The target is the growth inhibitor PemK from Methanolobus halotolerans.

Target sequence: MMRHGNTWKKSGSRKNMIAKWEVAVVDYPFTDGSGKKLRPTLVLTDPIQNDVILCQVTTKKPQDNYAVTLTSADMEYGPIKYPSWIRINKIFTLETKFIEFSIGKINQSKQHEVSSVLAKLFKNT

Starting nanobody, numbered sequentially along its chain: QVQLQESGGGLVQAGGSLRLSCAASGNTVKDNINGWYRQAPGKEREFVAAILTDGSTRYADSVKGRFTISRDNAKNTVYLQMNSLKPEDTAVYYCASIWHSYWGQGTQVTVSS

Modelled complex:
Amino acid sequence: MMRHGNTWKKSGSRKNMIAKWEVAVVDYPFTDGSGKKLRPTLVLTDPIQNDVILCQVTTKKPQDNYAVTLTSADMEYGPIKYPSWIRINKIFTLETKFIEFSIGKINQSKQHEVSSVLAKLFKNT
Amino acid sequence: QVQLQESGGGLVQAGGSLRLSCAASGNTVKDNINGWYRQAPGKEREFVAAILTDGSTRYADSVKGRFTISRDNAKNTVYLQMNSLKPEDTAVYYCASIWHSYWGQGTQVTVSS
């Protein structure tokens, strides 16, 4: 049987599709063929057919100028315990079936900050 | 060093129940996103359940309503209560600390008809 795209419910029995600005856990096969690795990510687009564009989230402070912080205060809903960084320059495309579940969604203030850094990335590089 | 040790697997008849445990050391389950994954022979490892730091939970559609993830912060342990077990639940079950990608060694669950 072919696998359908991953769906999950926030509460009760409603089904949800992944949406822009959600913080999601993905199980992504890296190109070296070594297998999947669990990774927190920020979803940057709604699905375009079966694909989303994401960027990495990490707990280690990056050395570049394209990371923004992510803390519990930045979440509209969903818990983030450890201070983390959204790595705006670590962008990739993923089929929605590789998204395991959503943790939550970043708030409007952080959405604007991410959008600003995205614009800076593509303007200056 | 983070270590995750699963226990509670075994052989059970269809319709039965098992409770898996994941004892953590080197980190605190309360402060982490913890989960369970499983891998059946010849299949890729798949998500089963997660418990987030605020206690909210996430489930794969295939186990929703039958499995319950929980934790005991005093024992630094994560649990998976598996009810109404089916043969298709047969797999090695892995505990994970998801945000940091630490894995346990796995425990075998076999559900016979």
């Amino acid at each position: 049987m072919m696998r359908h795209g991953n769906t999950w419910k926030k509460s009760g029995s409603r089904k949800n599709m992944i949406a822009k600005w959600e913080v999601a856990v993905v199980d992504y096969p890296f190109t070296d063929g070594s297998g999947k690795k669990l990774r927190p990510t920020l979803v940057l687009t709604d699905p375009i057919q079966n694909d989303v564009i994401l960027c990495q989230v990490t707990t280690k402070k990056p050395q570049d100028n394209y990371a923004v912080t992510l803390t519990s205060a930045d979440m509209e809903y969903g818990p983030i315990k450890y201070p983390s960084w959204i790595r705006i320059n670590k962008i990739f495309t993923l089929e929605t079936k590789f998204i395991e579940f959503s943790i939550g969604k970043i708030n409007q203030s952080k959405q604007h900050e991410v959008s600003s850094v995205l614009a800076k990335l593509f303007k200056n590089t | 060093q983070v270590q995750l040790q699963e226990s509670g697997g075994g052989l059970v008849q269809a319709g039965g129940s098992l409770r898996l445990s994941c004892a953590a050391s080197g980190n605190t389950v309360k402060d982490n996103i913890n989960g369970w994954y499983r891998q059946a022979p010849g299949k890729e490892r798949e998500f089963v359940a997660a418990i987030l730091t605020d206690g909210s939970t996430r489930y794969a559609d295939s186990v929703k309503g039958r499995f319950t993830i929980s934790r005991d912060n005093a024992k630094n342990t994560v649990y998976l209560q598996m009810n109404s077990l089916k043969p298709e639940d047969t797999a090695v079950y892995y505990c994970a600390s998801i945000w940091h990608s630490y894995w346990g060694q796995g425990t075998q669950v076999t559900v016979s008809s």

Every structure and outcome here is a computational prediction, and none comes from an assay.

## Design 1: D54E

Is D54E favourable or unfavourable for binding?

Result: Favourable, as predicted, making this the incumbent. In the binder's CDR2 loop, glutamate rests against target P79 just as aspartate did, with the same charge and a longer reach. Elsewhere, binder T28 and the K30 backbone gain hydrogen bonds to target K81, and binder I33 meets target F101, while binder L52 leaves P79. The benefit may come from these indirect adjustments.

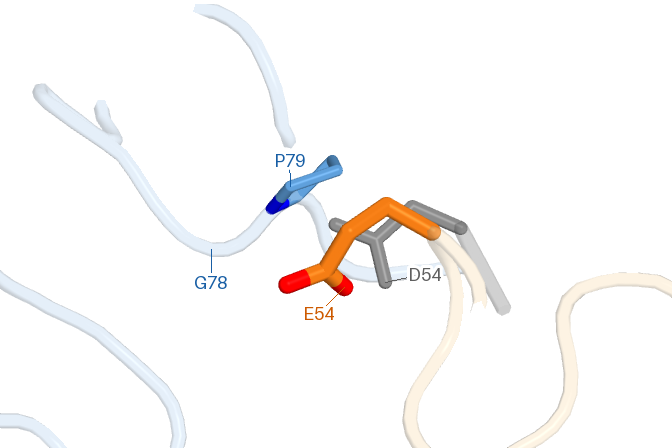
D54E beside target G78 and P79, with the old side chain in gray, the new one in orange and target residues in blue. Each close-up shows one of several predicted models, with close polar atoms joined by dashes; a bond that most other predictions lack is treated as absent in the text.

## Design 2: T53W/W99L

Does T53W/W99L leave the nanobody binding better or worse than the incumbent?

Result: Better, by prediction, and both substitutions carry forward. In CDR2, tryptophan gives up threonine's hydrogen bond to the target P79 backbone but extends its packing from P79 and I80 to K81 and Y82. In CDR3, leucine touches only target V25, where tryptophan had a broad hydrophobic footprint and a hydrogen bond to target S84.

The binder repositions, and its D31 gains a salt bridge to target K81 and a backbone hydrogen bond to Y82. A large ring plausibly suits this target loop, though neither substitution can be credited alone.

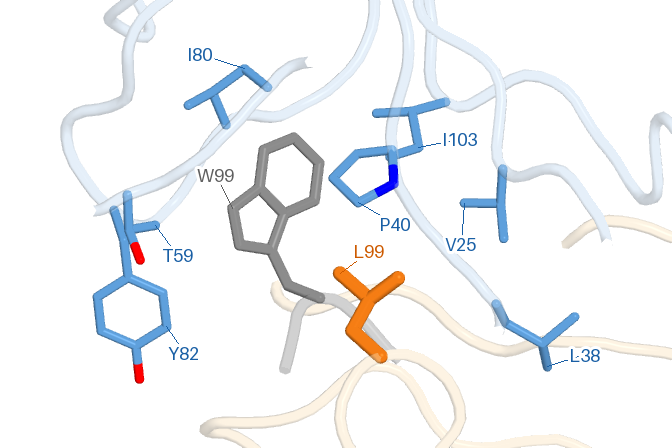
W99L among target V25, L38, P40, I80, Y82 and I103.

## Design 3: D31Y/S101T

Does binding get worse or better with D31Y/S101T?

Result: Much worse, according to the prediction. Tyrosine at CDR1 position 31 only grazes target K81 and Y82, losing aspartate's salt bridge and backbone hydrogen bond. In CDR3, threonine meets target R39, where serine had brushed K36 through L38. Losing the charge pair is a plausible cause, but the binder also shifts and its framework Y37 parts from target E100.

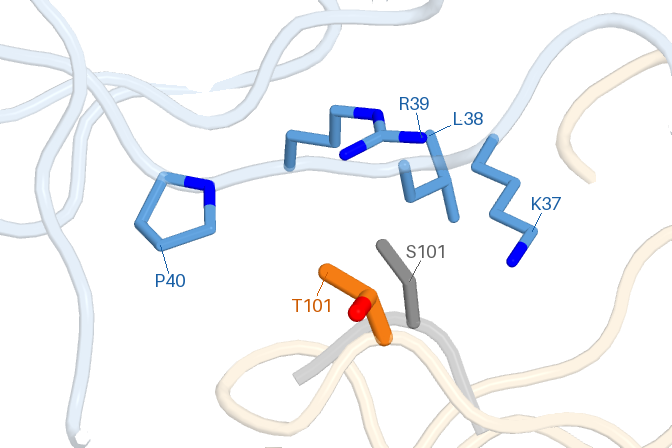
S101T near target K37, L38, R39 and P40, with the old binder overlaid on the new pose.

## Design 4: D31F/S56K/I98F/L99M

True or false: with D31F/S56K/I98F/L99M, the nanobody no longer binds as well as the incumbent?

Result: True, it is predicted to bind far less well. Binder F31 cannot form the salt bridge to target K81, and K56 in CDR2 finds no lasting partner where serine skimmed target P79. In CDR3, F98 adds target V25 to its contacts with L38 and F101, while M99 trades V25 for P40. The extra hydrophobic contact apparently cannot offset the polar interactions lost in the altered pose.

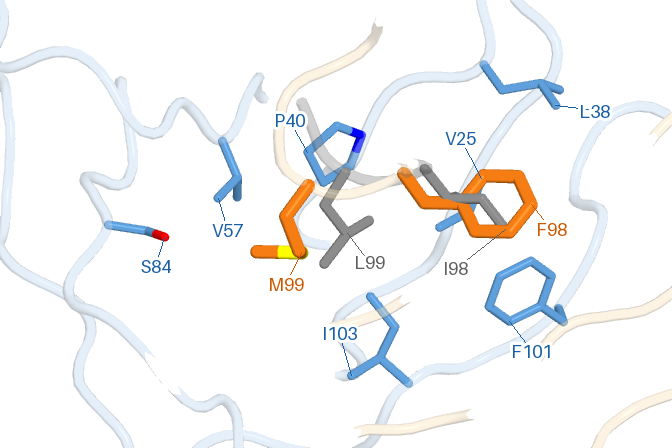
I98F and L99M near target V25, L38, P40 and F101, with the old binder overlaid on the new pose.

## Design 5: I33V/L52S

Would I33V/L52S strengthen the binder's grip?

Result: No, the modelled grip weakens sharply. Binder I33 in CDR1 spans target F101 and I103, but the shorter valine keeps only F101. In CDR2, swapping leucine for small, polar serine abandons target P79 and I103 for W8 as the binder moves. Both substitutions withdraw nonpolar surface from I103, which probably leaves this hydrophobic patch less well filled.

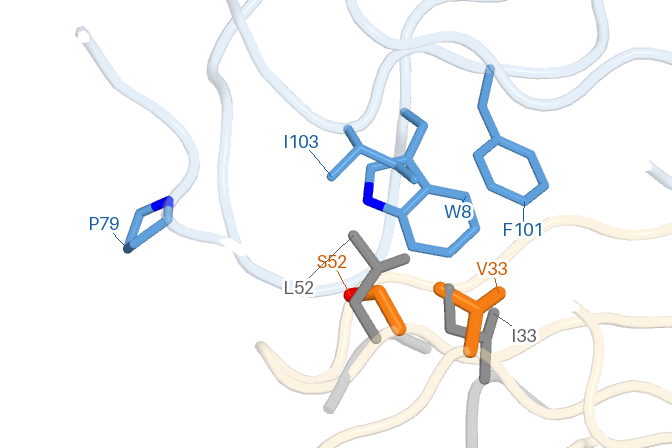
I33V and L52S with target W8, P79, F101 and I103.

## Design 6: I33W

Is I33W a favourable or an unfavourable substitution?

Result: Strongly unfavourable for predicted binding. Tryptophan keeps target I103 and reaches V25, but loses F101. The pose changes, breaking the hydrogen bonds from binder D31 to target Y82 and from binder Y37 to target E100. Since this substitution comes alone, it suggests that position 33 cannot take such a large ring without unsettling the interface.

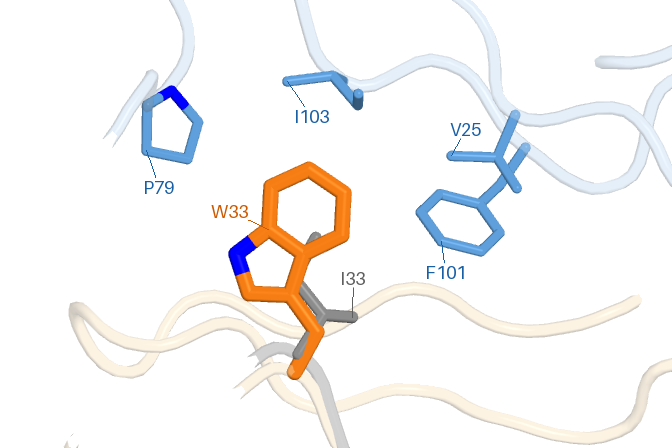
I33W with target V25, P79, F101 and I103.

## Design 7: I33Y/A50G/L52M/R58G

Does I33Y/A50G/L52M/R58G bind better or worse than the incumbent?

Result: Far worse, by prediction. No reliable pose emerges, so the new contacts are unknown. In the incumbent, these four residues together cover target P79, F101 and I103, and R58 in CDR2 hydrogen-bonds to the target backbone at S102 and I103. The glycines remove two side chains from F101 and add flexibility, which may contribute.

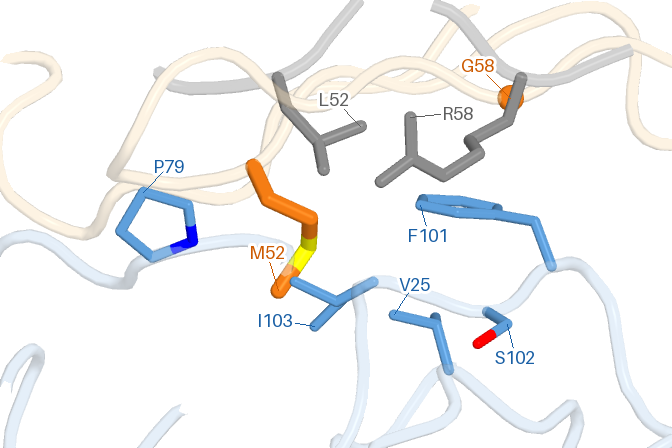
L52M and R58G with target P79, F101, S102 and I103.

## Design 8: L52T/S56H

With L52T/S56H, does binding get worse or better?

Result: Much worse, the calculation suggests. Threonine at 52 holds no stable contact, where leucine lay against target P79 and I103. Histidine at 56 meets target W8 in place of serine's faint touch on P79. The binder settles differently and its D31 loses the salt bridge to target K81. Again, a small polar residue looks like a poor replacement for leucine.

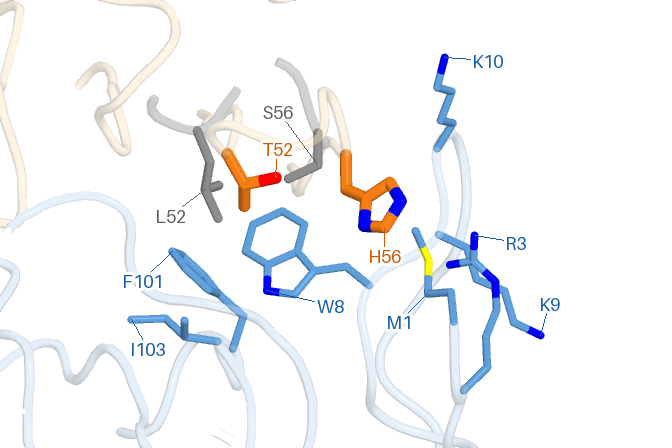
L52T and S56H near target W8, K9, F101 and I103.

## Design 9: R58Q/I98L

True or false: R58Q/I98L binds less well than the incumbent?

Result: True, predicted binding falls steeply. Glutamine still lies on target F101 but lacks arginine's hydrogen bonds to the S102 and I103 backbone, perhaps because it is shorter. Leucine at 98 keeps target L38 and F101. Farther away, binder L52 and W53 both leave target P79, and binder F47 leaves target E100. The missing hydrogen bonds are a natural suspect, but either substitution could be responsible.

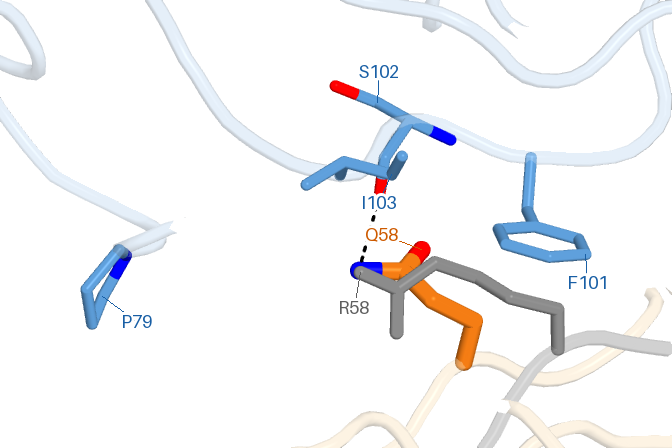
R58Q with target P79, F101, S102 and I103.

## Design 10: L52F/R58T

Would L52F/R58T tighten the hold on the target?

Result: No, the computed hold is far weaker. Phenylalanine at 52 keeps target I103 but exchanges P79 for F101 in a shifted pose. Threonine at 58, like glutamine, touches F101 without bonding to the target backbone. This hints that arginine's long reach and hydrogen-bond donors matter, although the bulkier residue at 52 may share the blame.

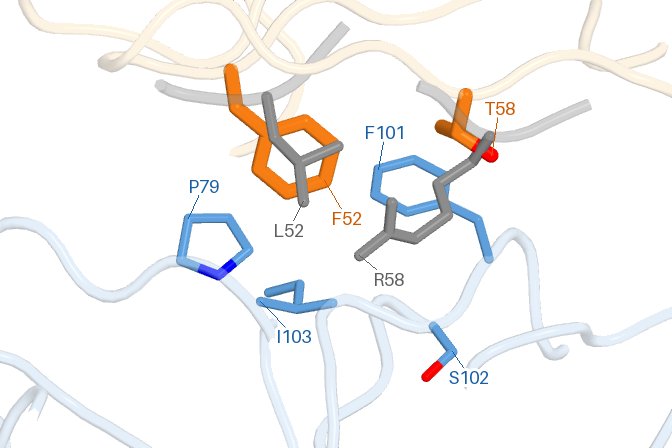
R58T and L52F with target P79, F101, S102 and I103.

## Design 11: T28N/K30E/E54D/S101N

Is T28N/K30E/E54D/S101N favourable or unfavourable for binding?

Result: Favourable in the prediction, and all four substitutions enter the incumbent. In CDR1, K30E removes a positive charge near target K81, though the glutamate makes little direct contact. In CDR3, asparagine replaces serine's glancing contacts with packing against target K37 and a hydrogen bond to the L38 backbone.

Binder position 28 has no steady partner before or after, and position 54 returns to aspartate, still against target P79. Reduced repulsion and the new hydrogen bond are both reasonable explanations, and this design cannot separate them.

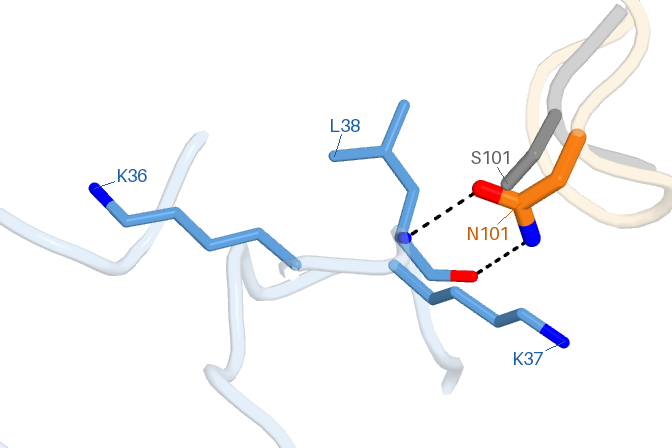
S101N beside target K36, K37 and L38.

## Design 12: D54R/I98L

Does D54R/I98L leave binding better or worse than in the new incumbent?

Result: Far worse, as modelled. Arginine at 54 still touches target P79, and leucine at 98 still touches target L38 and F101, so their own contacts explain little. However, binder L52 and W53 lose P79 and binder F47 loses target E100, just as in design 9. The shared I98L may disturb packing through its different branching, though the charge reversal at 54 could also hurt.

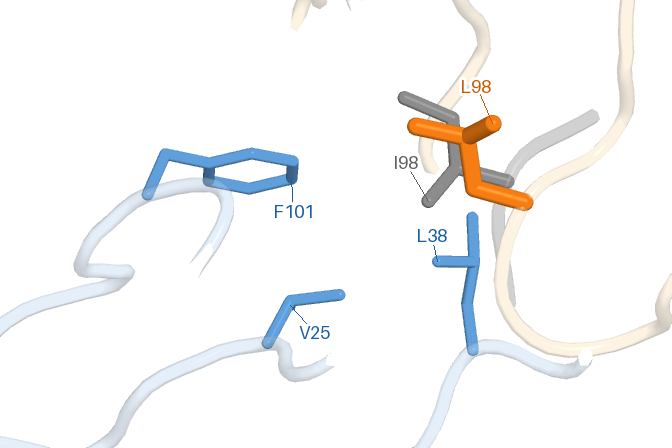
I98L with target V25, L38 and F101.

## Design 13: L52Y

Does binding get worse or better with L52Y?

Result: Much worse, by prediction. The incumbent's leucine nestles among target P79, F101 and I103, whereas the tyrosine variant cannot be placed on the target with confidence. A rigid ring tipped with a hydroxyl may be too large or too polar for this site, but there are no dependable new contacts to confirm that.

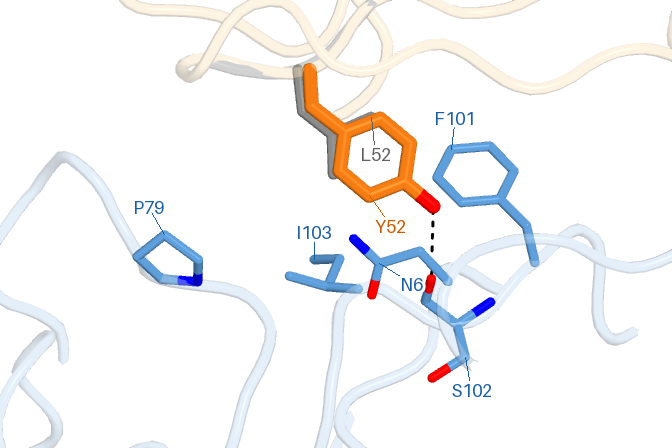
L52Y near target N6, P79, F101 and I103.

## Design 14: L52Q/L99I

True or false: L52Q/L99I no longer binds as well as the incumbent?

Result: True, it is expected to bind much less well. Glutamine is near leucine in size but polar, and it merely brushes target S102 and I103 instead of packing among P79, F101 and I103. Isoleucine at 99 moves from target V25 to P40, and binder R58 loses its hydrogen bond to the I103 backbone. Position 52 seems to need hydrophobicity as well as fit, though L99I may contribute.

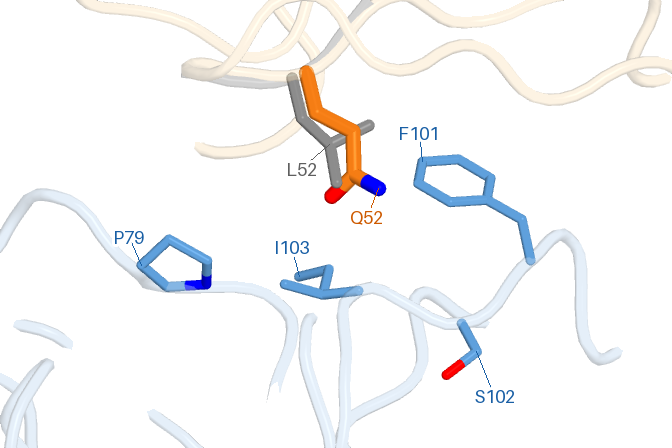
L52Q with target P79, F101, S102 and I103.

## Design 15: I33L/W53E/D54Y/L99F

Would I33L/W53E/D54Y/L99F strengthen the grip?

Result: No, the predicted grip is far weaker. Binder L33 keeps target F101 and I103. E53 loses target P79 but bonds to the K81 backbone, while binder Y54 spreads across P79, I80 and K81. Binder F99 leaves target V25 for P40 and I103.

These local contacts look reasonable and do not explain the drop. The cost may lie in the accompanying change of pose, which breaks the hydrogen bonds from binder D31 to target Y82 and from binder Y37 to target E100.

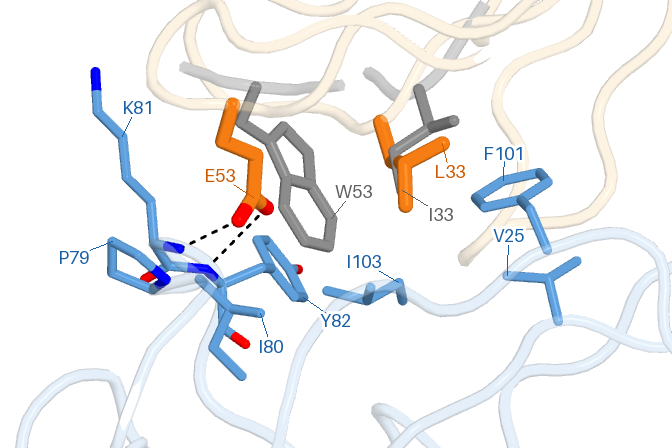
W53E and I33L with target P79, I80, K81, F101 and I103.

## Design 16: E30G

Is E30G favourable or unfavourable for binding?

Result: Neither; it looks neutral in the prediction, and the incumbent stays. Glutamate and glycine both make only marginal contact with target K81, and binder F47 loses target E100 at no evident cost. A negative charge at 30 therefore seems dispensable. If K30E helped earlier, it probably did so by removing the lysine.

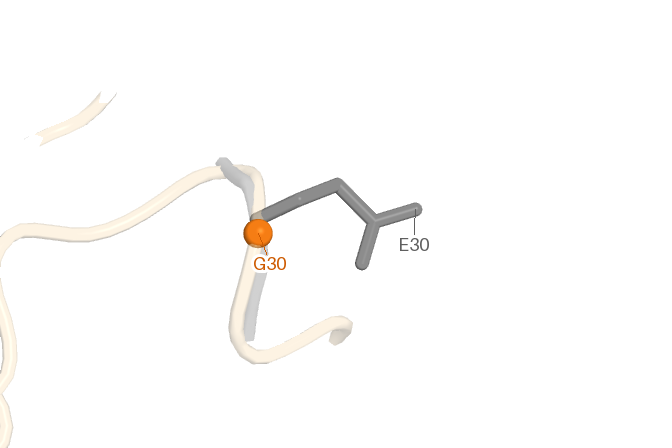
E30G, with no target residue close enough to be drawn.

## Design 17: W53T/N101D

Does W53T/N101D bind better or worse than the incumbent?

Result: Far worse, as computed. Threonine at 53 touches only target K81, where tryptophan also covered P79 and I80. Aspartate at 101 preserves asparagine's contact with target K37 and its hydrogen bond to the L38 backbone. The binder shifts, and its D31 and Y37 lose hydrogen bonds. The contacts point to the missing tryptophan as the likelier cause.

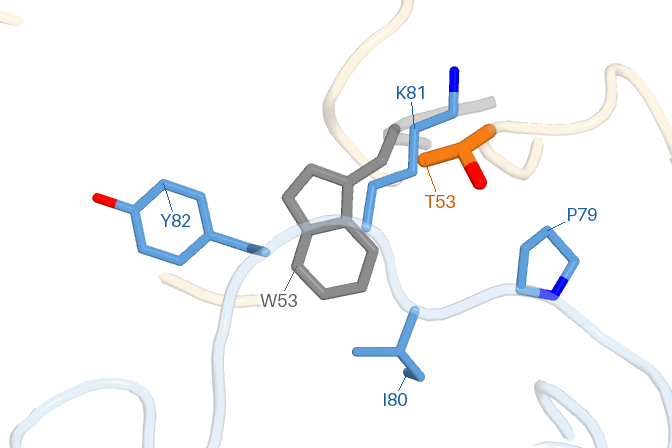
W53T beside target P79, I80, K81 and Y82.

## Design 18: L52R/N101L

With L52R/N101L, does binding get worse or better?

Result: Much worse, according to the prediction, with no trustworthy pose to inspect. Arginine brings a long, charged side chain to the position that faced nonpolar target P79, F101 and I103. Leucine at 101 has no polar side chain to offer the target L38 backbone, where asparagine made a hydrogen bond. Either change could be costly.

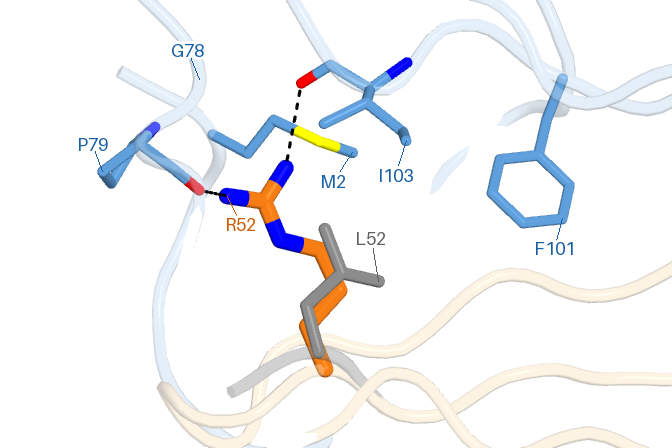
L52R near target G78, P79, F101 and I103.

## Design 19: N101D

True or false: with N101D alone, the nanobody binds less well than the incumbent?

Result: False; it is predicted to bind about as well, and the incumbent keeps asparagine. Aspartate gives up target K37 and the L38 backbone hydrogen bond for a salt bridge with R39, which binder L99 now also touches. The trade appears even, strengthening the inference that W53T caused the drop in design 17.

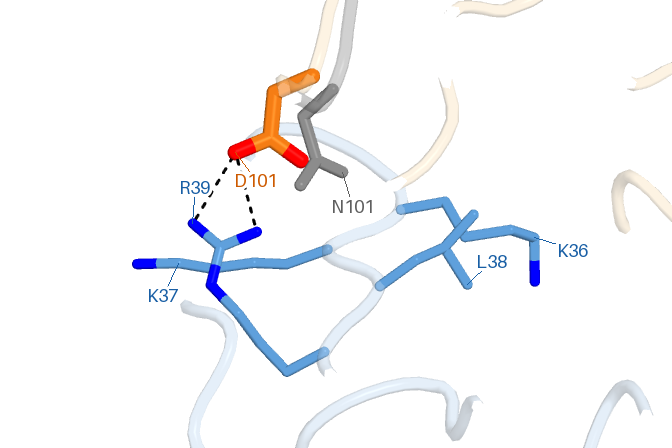
N101D beside target K36, K37, L38 and R39.

## The final design

The best overall is design 11, predicted to bind far better than the starting nanobody and with a confidently modelled interface. It carries T28N/K30E/T53W/W99L/S101N, the early D54E having been reversed.

Final sequence: QVQLQESGGGLVQAGGSLRLSCAASGNNVEDNINGWYRQAPGKEREFVAAILWDGSTRYADSVKGRFTISRDNAKNTVYLQMNSLKPEDTAVYYCASILHNYWGQGTQVTVSS

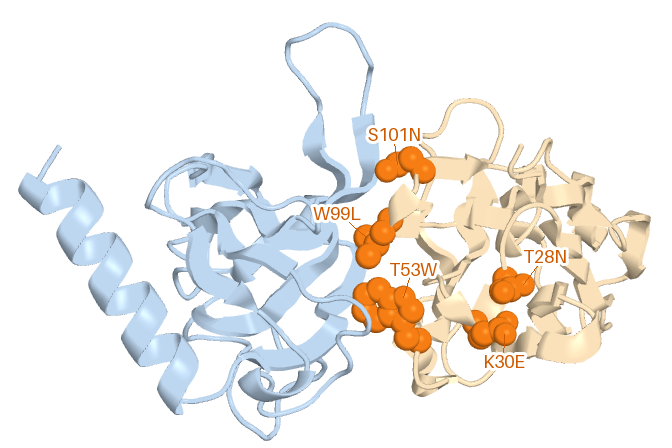
The final complex, with the target in pale blue, the binder in pale orange and the side chains that differ from the start as orange spheres.

## What PemK wants from a binder

The predictions favour a closely fitted hydrophobic surface over target F101, I103 and L38, supplied by binder I33, A50, L52 and I98 with framework Y37, F47 and W103. Binder L99 adds contact with target V25. Leucine is preferred at 52, since every design with a smaller, aromatic, polar or charged residue there fares far worse, although only tyrosine is tested alone. Isoleucine is likewise the safest choice at 33 and 98.

Around that core, they favour tryptophan at 53 across the target's P79 to K81 loop, aspartate at 31 paired with target K81, and arginine at 58 bonding to the target backbone at S102 and I103. Binder position 101 accepts asparagine or aspartate, and position 30 accepts glutamate or glycine.

The changes to avoid, on these predictions, are aromatic residues at binder positions 31, 33 and 52, shorter side chains at 53 and 58, and probably positive charge near target K81. Added packing also deserves caution when it moves the binder enough to break the hydrogen bonds made by its D31 and Y37.